The binder covers a patch of the archaeal divalent cation tolerance protein CutA made up of two helices, neighboring loops and a strand tryptophan. The patch mixes charged side chains with hydrophobic spots and exposed backbone.

Target sequence: MPADPDIYKIGVNIPAEFLEKLMDSVNDVMEPLYPNYDRTYMYWPVKGTWRPLPGANPYNGTVGKIEVADEMRIEFAVKKKDLEKVVRMIAEVHPYEEPAIDVIPMISWRSLTPSDAD

Starting nanobody (VHH): QVQLVESGGGLVQAGGSLRLSCAASGFTISNANVYWYRQAPGKEREWVAAIYGRFGDTRYADSVKGRFTISRDNAKNTVYLQMNSLKPEDTAVYYCNVIKPHIIGGPDNYWGQGTQVTVSA

Modelled complex:
């Protein structure tokens, strides 16, 4: 692994009704990763599941009952220089108090395919 | 009783100012995200401004940056939208939307009934 990665993969699950807000908000604070394209994300449907335990104060769901919800998983790459701004924005926009934001160091595939120049 | 009431709309000449209020009762707005949206006749609702509960940051649509300011008064459980240098294009019904988070699961999502803003040329 590089000691100081230049790019990171961000992943987070979010209720579908907030996905557009998240994408627009993140796009406003990050530089495009690819020339001439912005708002570049991958997303797909997932199921979230949890069970409130005694002492929880659930708005949705009942203590002791397993809940399942439809959510969207979104993933995208971000340059290191924008990482903190993007994570801060996700945390601000996200409808959960404790969003599960994944921040994963990446090796760029181009760094593994050196230039053909001498 | 949970209630979210906008006020402060009206008729104003271009270049004028209005301050909209979004007052909450039956729940506390202090840690919530509050959004202002607007909808002109025959158009889709569009986002205008946001104030976030977690860090207190504000954001604005490009069309209103520099002219509109969103703020929060926790003591009055109210969010404001100060609208300056109003243009006829700002004519719309303005809606307040409050997203109150929970640790997990869907948030509380409240909408007001809207307040009309009309900007004459």
């Amino acid at each position: 692994m590089p000691a100081d990665p230049d790019i990171y993969k961000i992943g987070v699950n979010i209720p579908a009704e907030f996905l557009e807000k998240l994408m627009d908000s993140v796009n406003d604070v990050m530089e495009p990763l690819y020339p001439n394209y912005d708002r570049t994300y991958m997303y797909w449907p997932v199921k979230g599941t949890w069970r409130p335990l005694p002492g929880a104060n659930p708005y949705n769901g009942t203590v002791g009952k397993i809940e399942v919800a439809d959510e969207m998983r979104i993933e995208f790459a971000v340059k290191k220089k924008d990482l903190e701004k993007v994570v801060r924005m996700i945390a601000e926009v996200h409808p959960y108090e404790e969003p599960a934001i994944d921040v994963i160091p990446m090796i760029s595939w181009r760094s593994l395919t050196p230039s053909d120049a001498d | 009783q949970v209630q979210l009431v906008e006020s402060g709309g009206g008729l104003v000449q271009a270049g004028g100012s209005l301050r909209l209020s979004c007052a909450a009762s039956g729940f506390t707005i202090s840690n919530a995200n509050v959004y202002w949206y607007r909808q002109a006749p025959g158009k889709e609702r569009e986002w205008v401004a946001a104030i976030y509960g977690r860090f207190g940051d504000t954001r604005y649509a490009d069309s209103v940056k520099g002219r509109f300011t969103i703020s929060r008064d926790n003591a009055k459980n109210t969010v404001y939208l100060q609208m300056n240098s109003l243009k006829p294009e700002d004519t719309a019904v303005y809606y307040c939307n409050v997203i109150k988070p929970h640790i997990i699961g869907g948030p509380d999502n409240y909408w007001g009934q809207g307040t009309q803003v009309t900007v004459s040329a």

Numbering is sequential along each chain, not by antibody convention. All structures and binding outcomes here are computed, and none is measured. Each mutant is built on the best design so far, called the reference, and every change is in the binder.

The first mutant is F55->E in CDR2, where the phenylalanine rests against target R88 and E92. Modeling suggests that it greatly loosens binding relative to the starting design. No reliable pose emerges, but a carboxylate would plausibly give up the ring's packing and repel target E92. The start remains the reference.

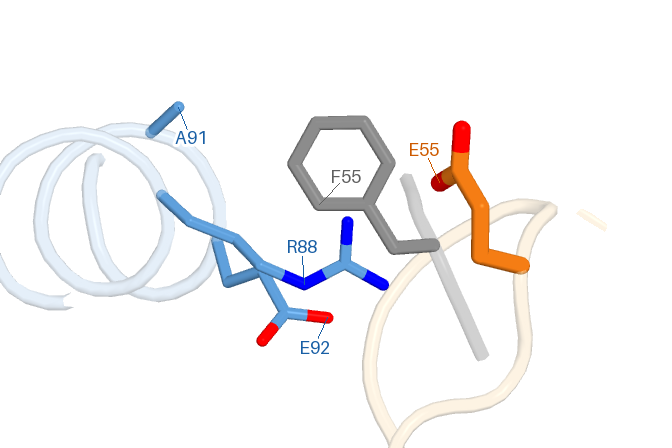
F55->E laid onto the earlier pose, with the old side chain gray, the new one orange and target R88, A91 and E92 blue. Dashes in these pictures mark polar contacts in a single prediction; the discussion ignores those that don't recur across predictions.

R54->Y replaces a CDR2 arginine that lies against target A91 and hydrogen-bonds to the backbone of A91, Y96 and E97. Engineered into the reference, it is predicted to weaken binding sharply and is dropped. The complex cannot be modeled with confidence; a rigid ring may fit poorly along this stretch of backbone.

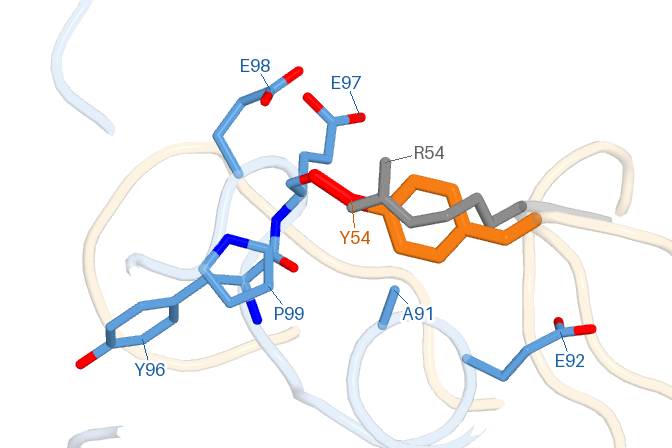
R54->Y beside target A91, E92, Y96 and E97.

I103->M/G106->S alters CDR3, where I103 contacts target E97 and E98 and G106 grazes target Y59, N60 and Y96. The mutant is predicted to be affinity-enhancing and becomes the reference. M103 keeps the contact with target E98, while S106 stays peripheral. Binder Y52 now reaches target M89, and binder H102 gains a backbone hydrogen bond with target P95. The loop may seat better, though neither change can be credited alone.

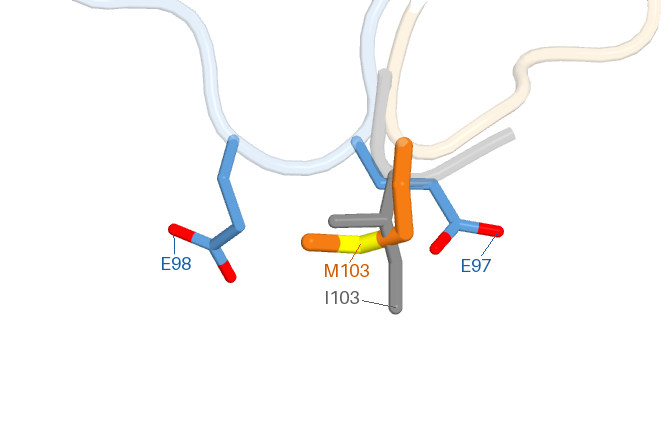
I103->M beside target E97 and E98.

In F55->Y/P101->K, the outgoing phenylalanine touches target R88, A91 and E92, and the CDR3 proline touches target E97. The computed verdict is strongly stabilizing for binding, and both changes carry forward. Y55 still lies against target R88 and E92. K101 runs along target P95, Y96 and E97 and hydrogen-bonds to the backbone of A91, E92 and H94. Its amine probably suits the carbonyls at this helix end, outweighing backbone bonds lost by binder R54 and H102, but its share is not isolated.

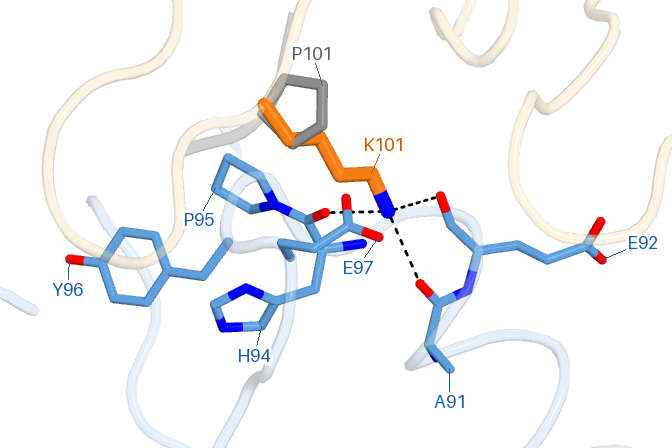
P101->K with target A91, E92 and H94 through E97.

G105->P replaces a CDR3 glycine that only brushes target W50, N60 and Y96. The change is predicted to weaken binding and is not kept. The proline contacts target W50 and Y96 and makes a backbone hydrogen bond to N60, while binder I104 loses target Y96. The contacts do not clearly explain the result; the loop may need glycine's flexibility.

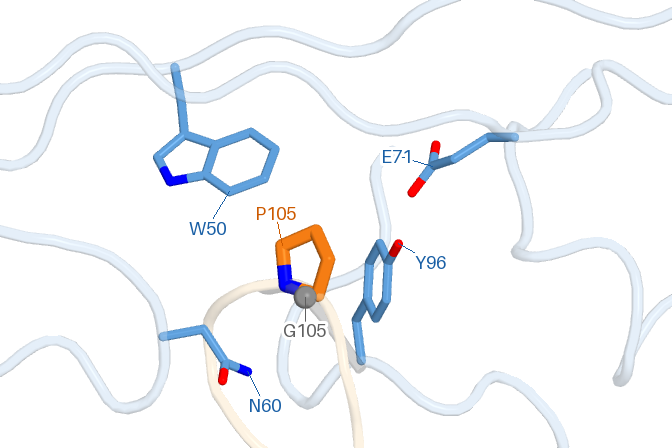
G105->P near target W50, N60 and Y96.

R59->N/K101->R changes that backbone-bonding lysine and a CDR2 arginine that forms a salt bridge with target D28 and touches S25 and M89. The predicted outcome is a large loss of affinity, so the reference stands. N59 hardly reaches the target, and R101 keeps the bond to target A91 but not those to E92 and H94. Either loss could be responsible.

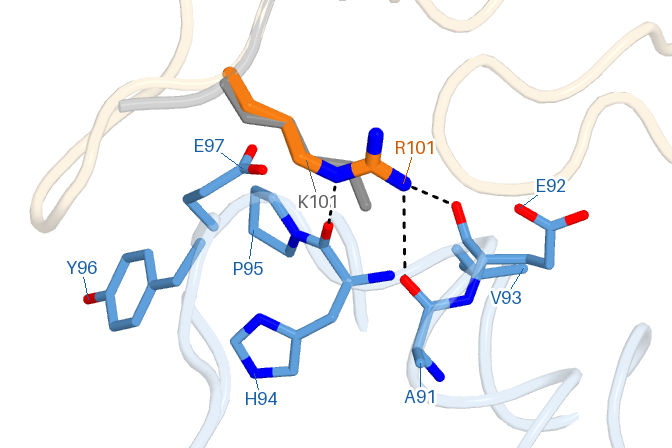
K101->R beside target A91 through E97.

Y35->H/Y52->R replaces a CDR1 tyrosine lying against target K21 and a CDR2 tyrosine covering target M89, E92 and V93. The model suggests much looser binding, and the pair is dropped. No dependable pose results, though arginine seems ill suited to a partly hydrophobic site.

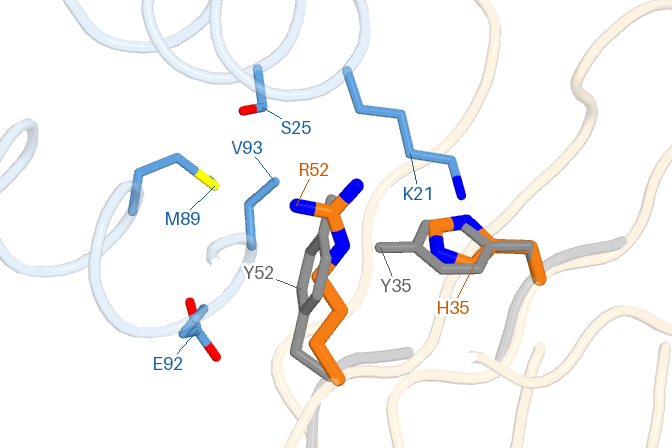
Y35->H/Y52->R laid onto the earlier pose, with target K21, M89, E92 and V93.

Y52->W/I99->L changes the same CDR2 tyrosine along with a CDR3 isoleucine that touches target F18. Built into the reference, the pair is predicted to loosen binding greatly and is discarded. The binder's placement is uncertain. Both new residues are hydrophobic, so shape may be the problem.

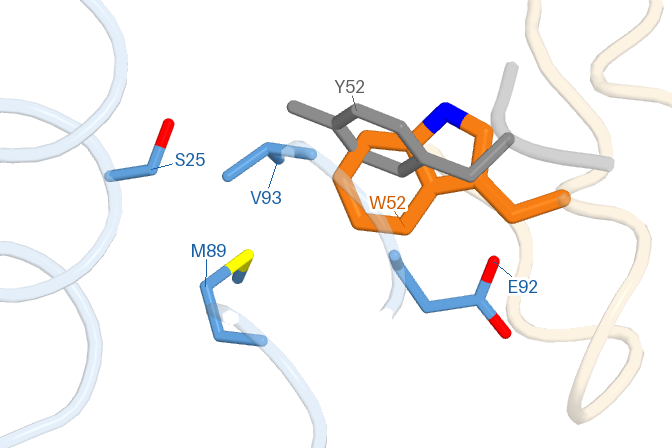
Y52->W near target S25, M89, E92 and V93.

Y52->H/R59->H replaces the ring over target M89, E92 and V93 and the arginine paired with target D28. The mutant is classed as strongly affinity-lowering in the model and is set aside. There is no trustworthy pose, but shorter, mostly neutral histidines might sacrifice both packing and the salt bridge.

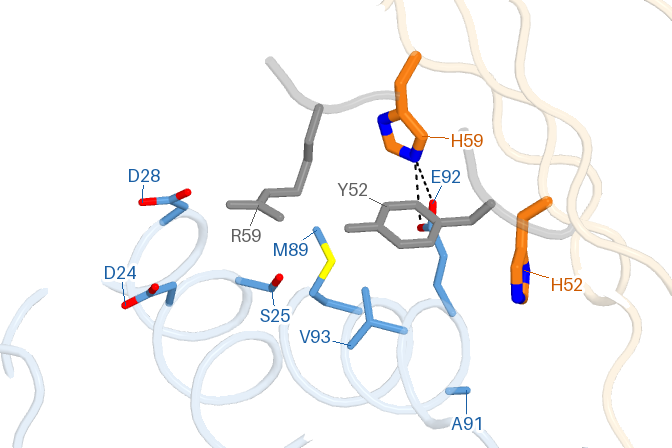
Y52->H/R59->H with target S25, D28, M89, E92 and V93.

Y35->Q removes the ring beside target K21. The computed verdict is destabilizing for binding, so the tyrosine stays. Glutamine scarcely meets target K21, which binder framework W47 now contacts, and binder Y52 loses target M89. The ring probably supports both the lysine's aliphatic stem and nearby packing.

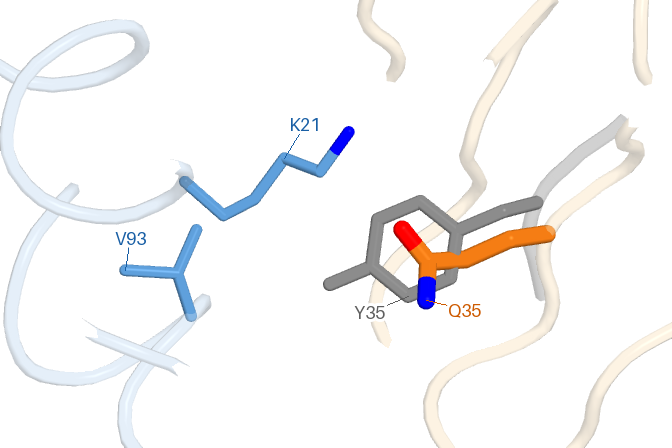
Y35->Q beside target K21 and V93.

I104->R changes a CDR3 residue nestled against target W50 and Y96. Binding is predicted to stay about the same, and the reference is retained. Arginine keeps both contacts and adds hydrogen bonds with target N60 and the E98 backbone. Its long stem may substitute for isoleucine, with the new bonds merely repaying the cost of shedding water.

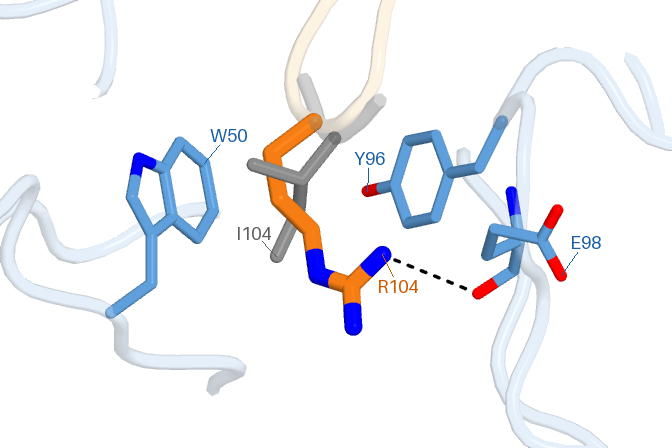
I104->R with target W50, Y96 and E98.

Y52->D/G56->N replaces the tyrosine on target M89, E92 and V93 and a CDR2 glycine that skims target E92. The prediction is a large loss of affinity, and neither change is kept. D52 contacts only target E92, a like charge, and N56 finds no steady partner. Binder Y35 leaves target K21 and binder R54 leaves target A91. Repulsion and lost packing may shift the interface, despite new salt bridges elsewhere.

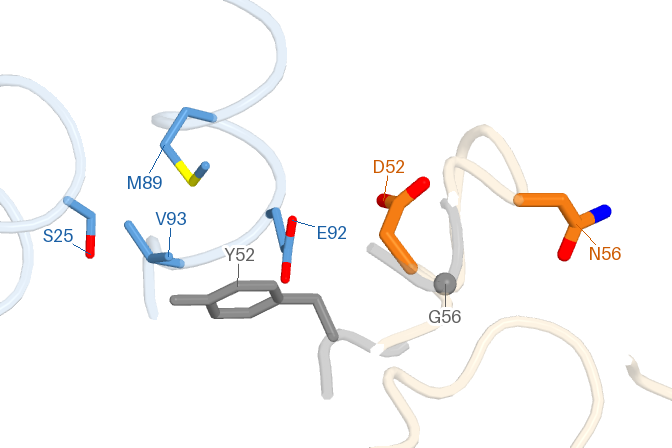
Y52->D/G56->N near target M89, E92 and V93.

Y35->W/Y52->A swaps the tyrosines that cover target K21 and target M89, E92 and V93. The modeled complex suggests far looser binding, so the reference holds. W35 spans target K21 and V93, but A52 touches only target E92, and binder R54 loses its bonds to the target A91 and E97 backbone. A larger ring at 35 apparently cannot make up for the missing one at 52.

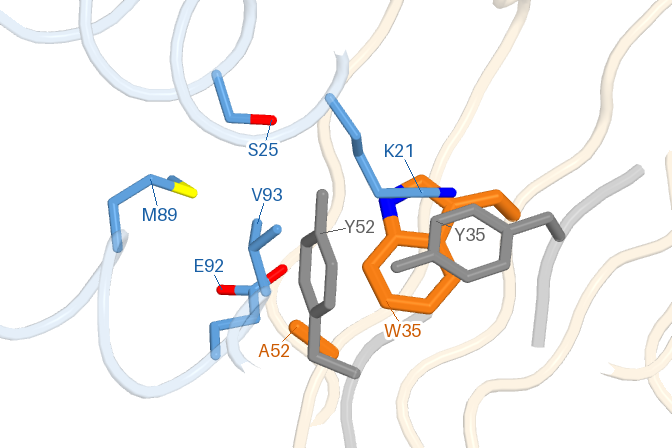
Y35->W/Y52->A with target K21, M89, E92 and V93.

P107->W replaces a CDR3 proline touching target F18 and P95. Engineered into the reference, it is predicted to tighten binding and carries forward. Tryptophan keeps both contacts and extends to target P15, E17 and Y96. Binder H102 regains its backbone bond with target P95, while binder S106 loses one to target N60. The broad indole likely covers surface that proline leaves exposed.

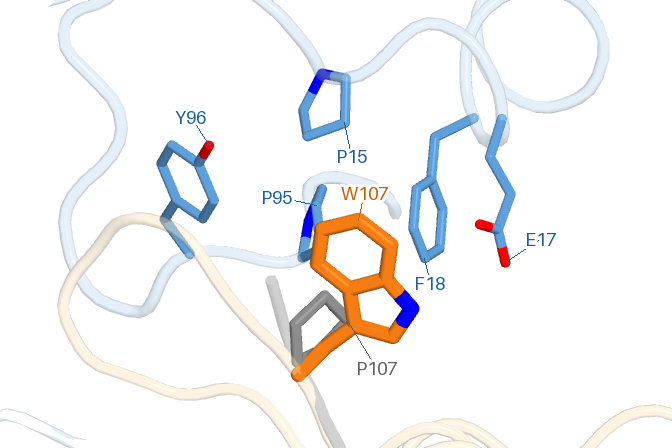
P107->W with target P15, E17, F18, P95 and Y96.

R54->Y/Y55->R changes the arginine bonded to the target A91 and E97 backbone and the tyrosine against target R88 and E92. The mutant is predicted to be affinity-lowering and is dropped. Y54 has no steady contact, and R55 sits against the like-charged target R88. Lost bonds and repulsion may both contribute.

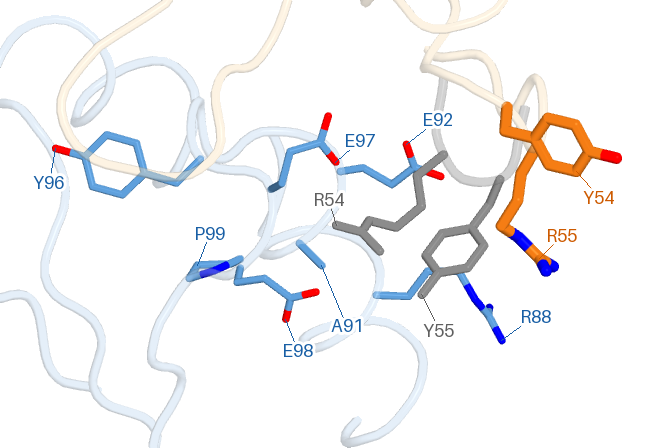
R54->Y/Y55->R near target R88, A91, E92 and E97.

R54->Y/R59->K replaces that same backbone-bonding arginine and the one paired with target D28. The computed verdict is destabilizing for binding, and the reference stays. K59 preserves the salt bridge but loses target M89. Y54 touches target A91 without arginine's side-chain hydrogen bonds. Given its earlier result alone, tyrosine is the likelier cause.

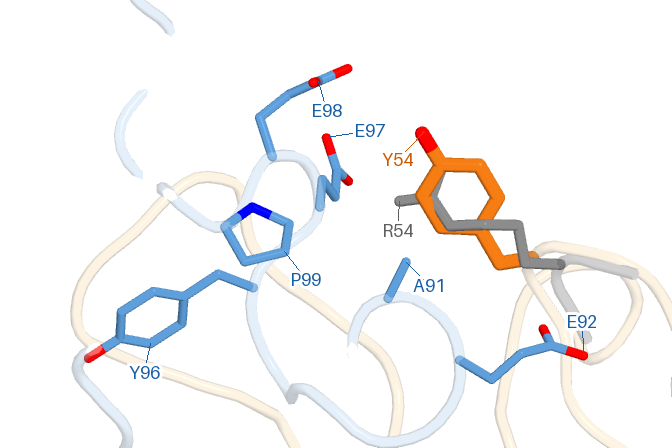
R54->Y with target A91, E92 and Y96 through P99.

R54->I/M103->N changes the arginine at target A91 and E97 and the methionine lying on target E97 and E98. Binding is predicted to be essentially unchanged, and the pair is not adopted. I54 rests on target A91 and E92, while N103 touches target P58 and hydrogen-bonds to the backbone of target N57 and Y59. These contacts may offset the lost arginine bonds, so R54 appears replaceable in this setting.

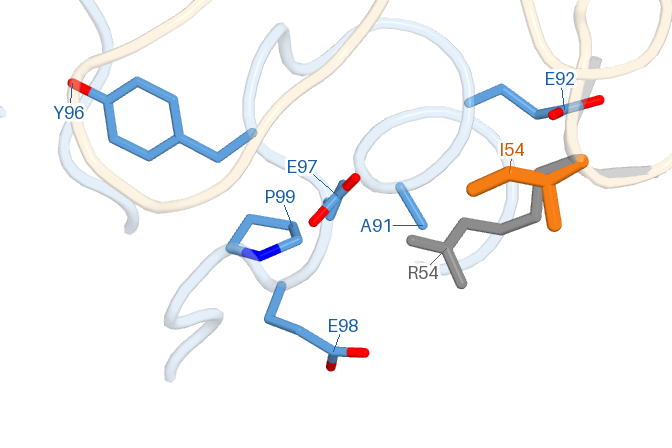
R54->I beside target A91, E92 and E97.

The best design carries F55->Y/P101->K/I103->M/G106->S/P107->W. It is predicted to bind far better than the start, with a confidently modeled interface.

Final sequence: QVQLVESGGGLVQAGGSLRLSCAASGFTISNANVYWYRQAPGKEREWVAAIYGRYGDTRYADSVKGRFTISRDNAKNTVYLQMNSLKPEDTAVYYCNVIKKHMIGSWDNYWGQGTQVTVSA

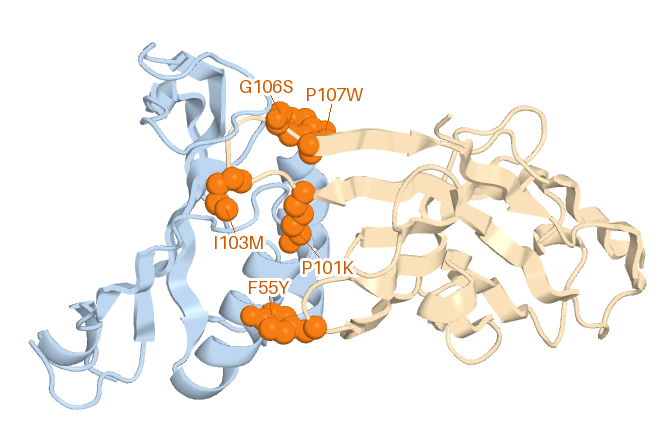
The whole final complex, with the target pale blue, the binder pale orange and side chains that differ from the start as orange spheres.

The predictions favor a binder that lays aromatic rings on the target's helices and offers hydrogen-bond donors to the backbone from target A91 to E97. In CDR3, they favor lysine at 101 for that backbone, glycine at 105, and tryptophan at 107 over target F18 and P95, the only gain traced to a single change. Position 104 accepts isoleucine or arginine against target W50 and Y96.

In CDR1 and CDR2, they favor tyrosine at 35 and 52, an aromatic ring at 55, and a long cation at 59 facing target D28. Every replacement of Y52 fares far worse, although each comes with a second change. Position 54 takes arginine, or isoleucine when paired with N103. The predictions argue against tyrosine at 54, proline at 105, and a charge of either sign at 52 or 55.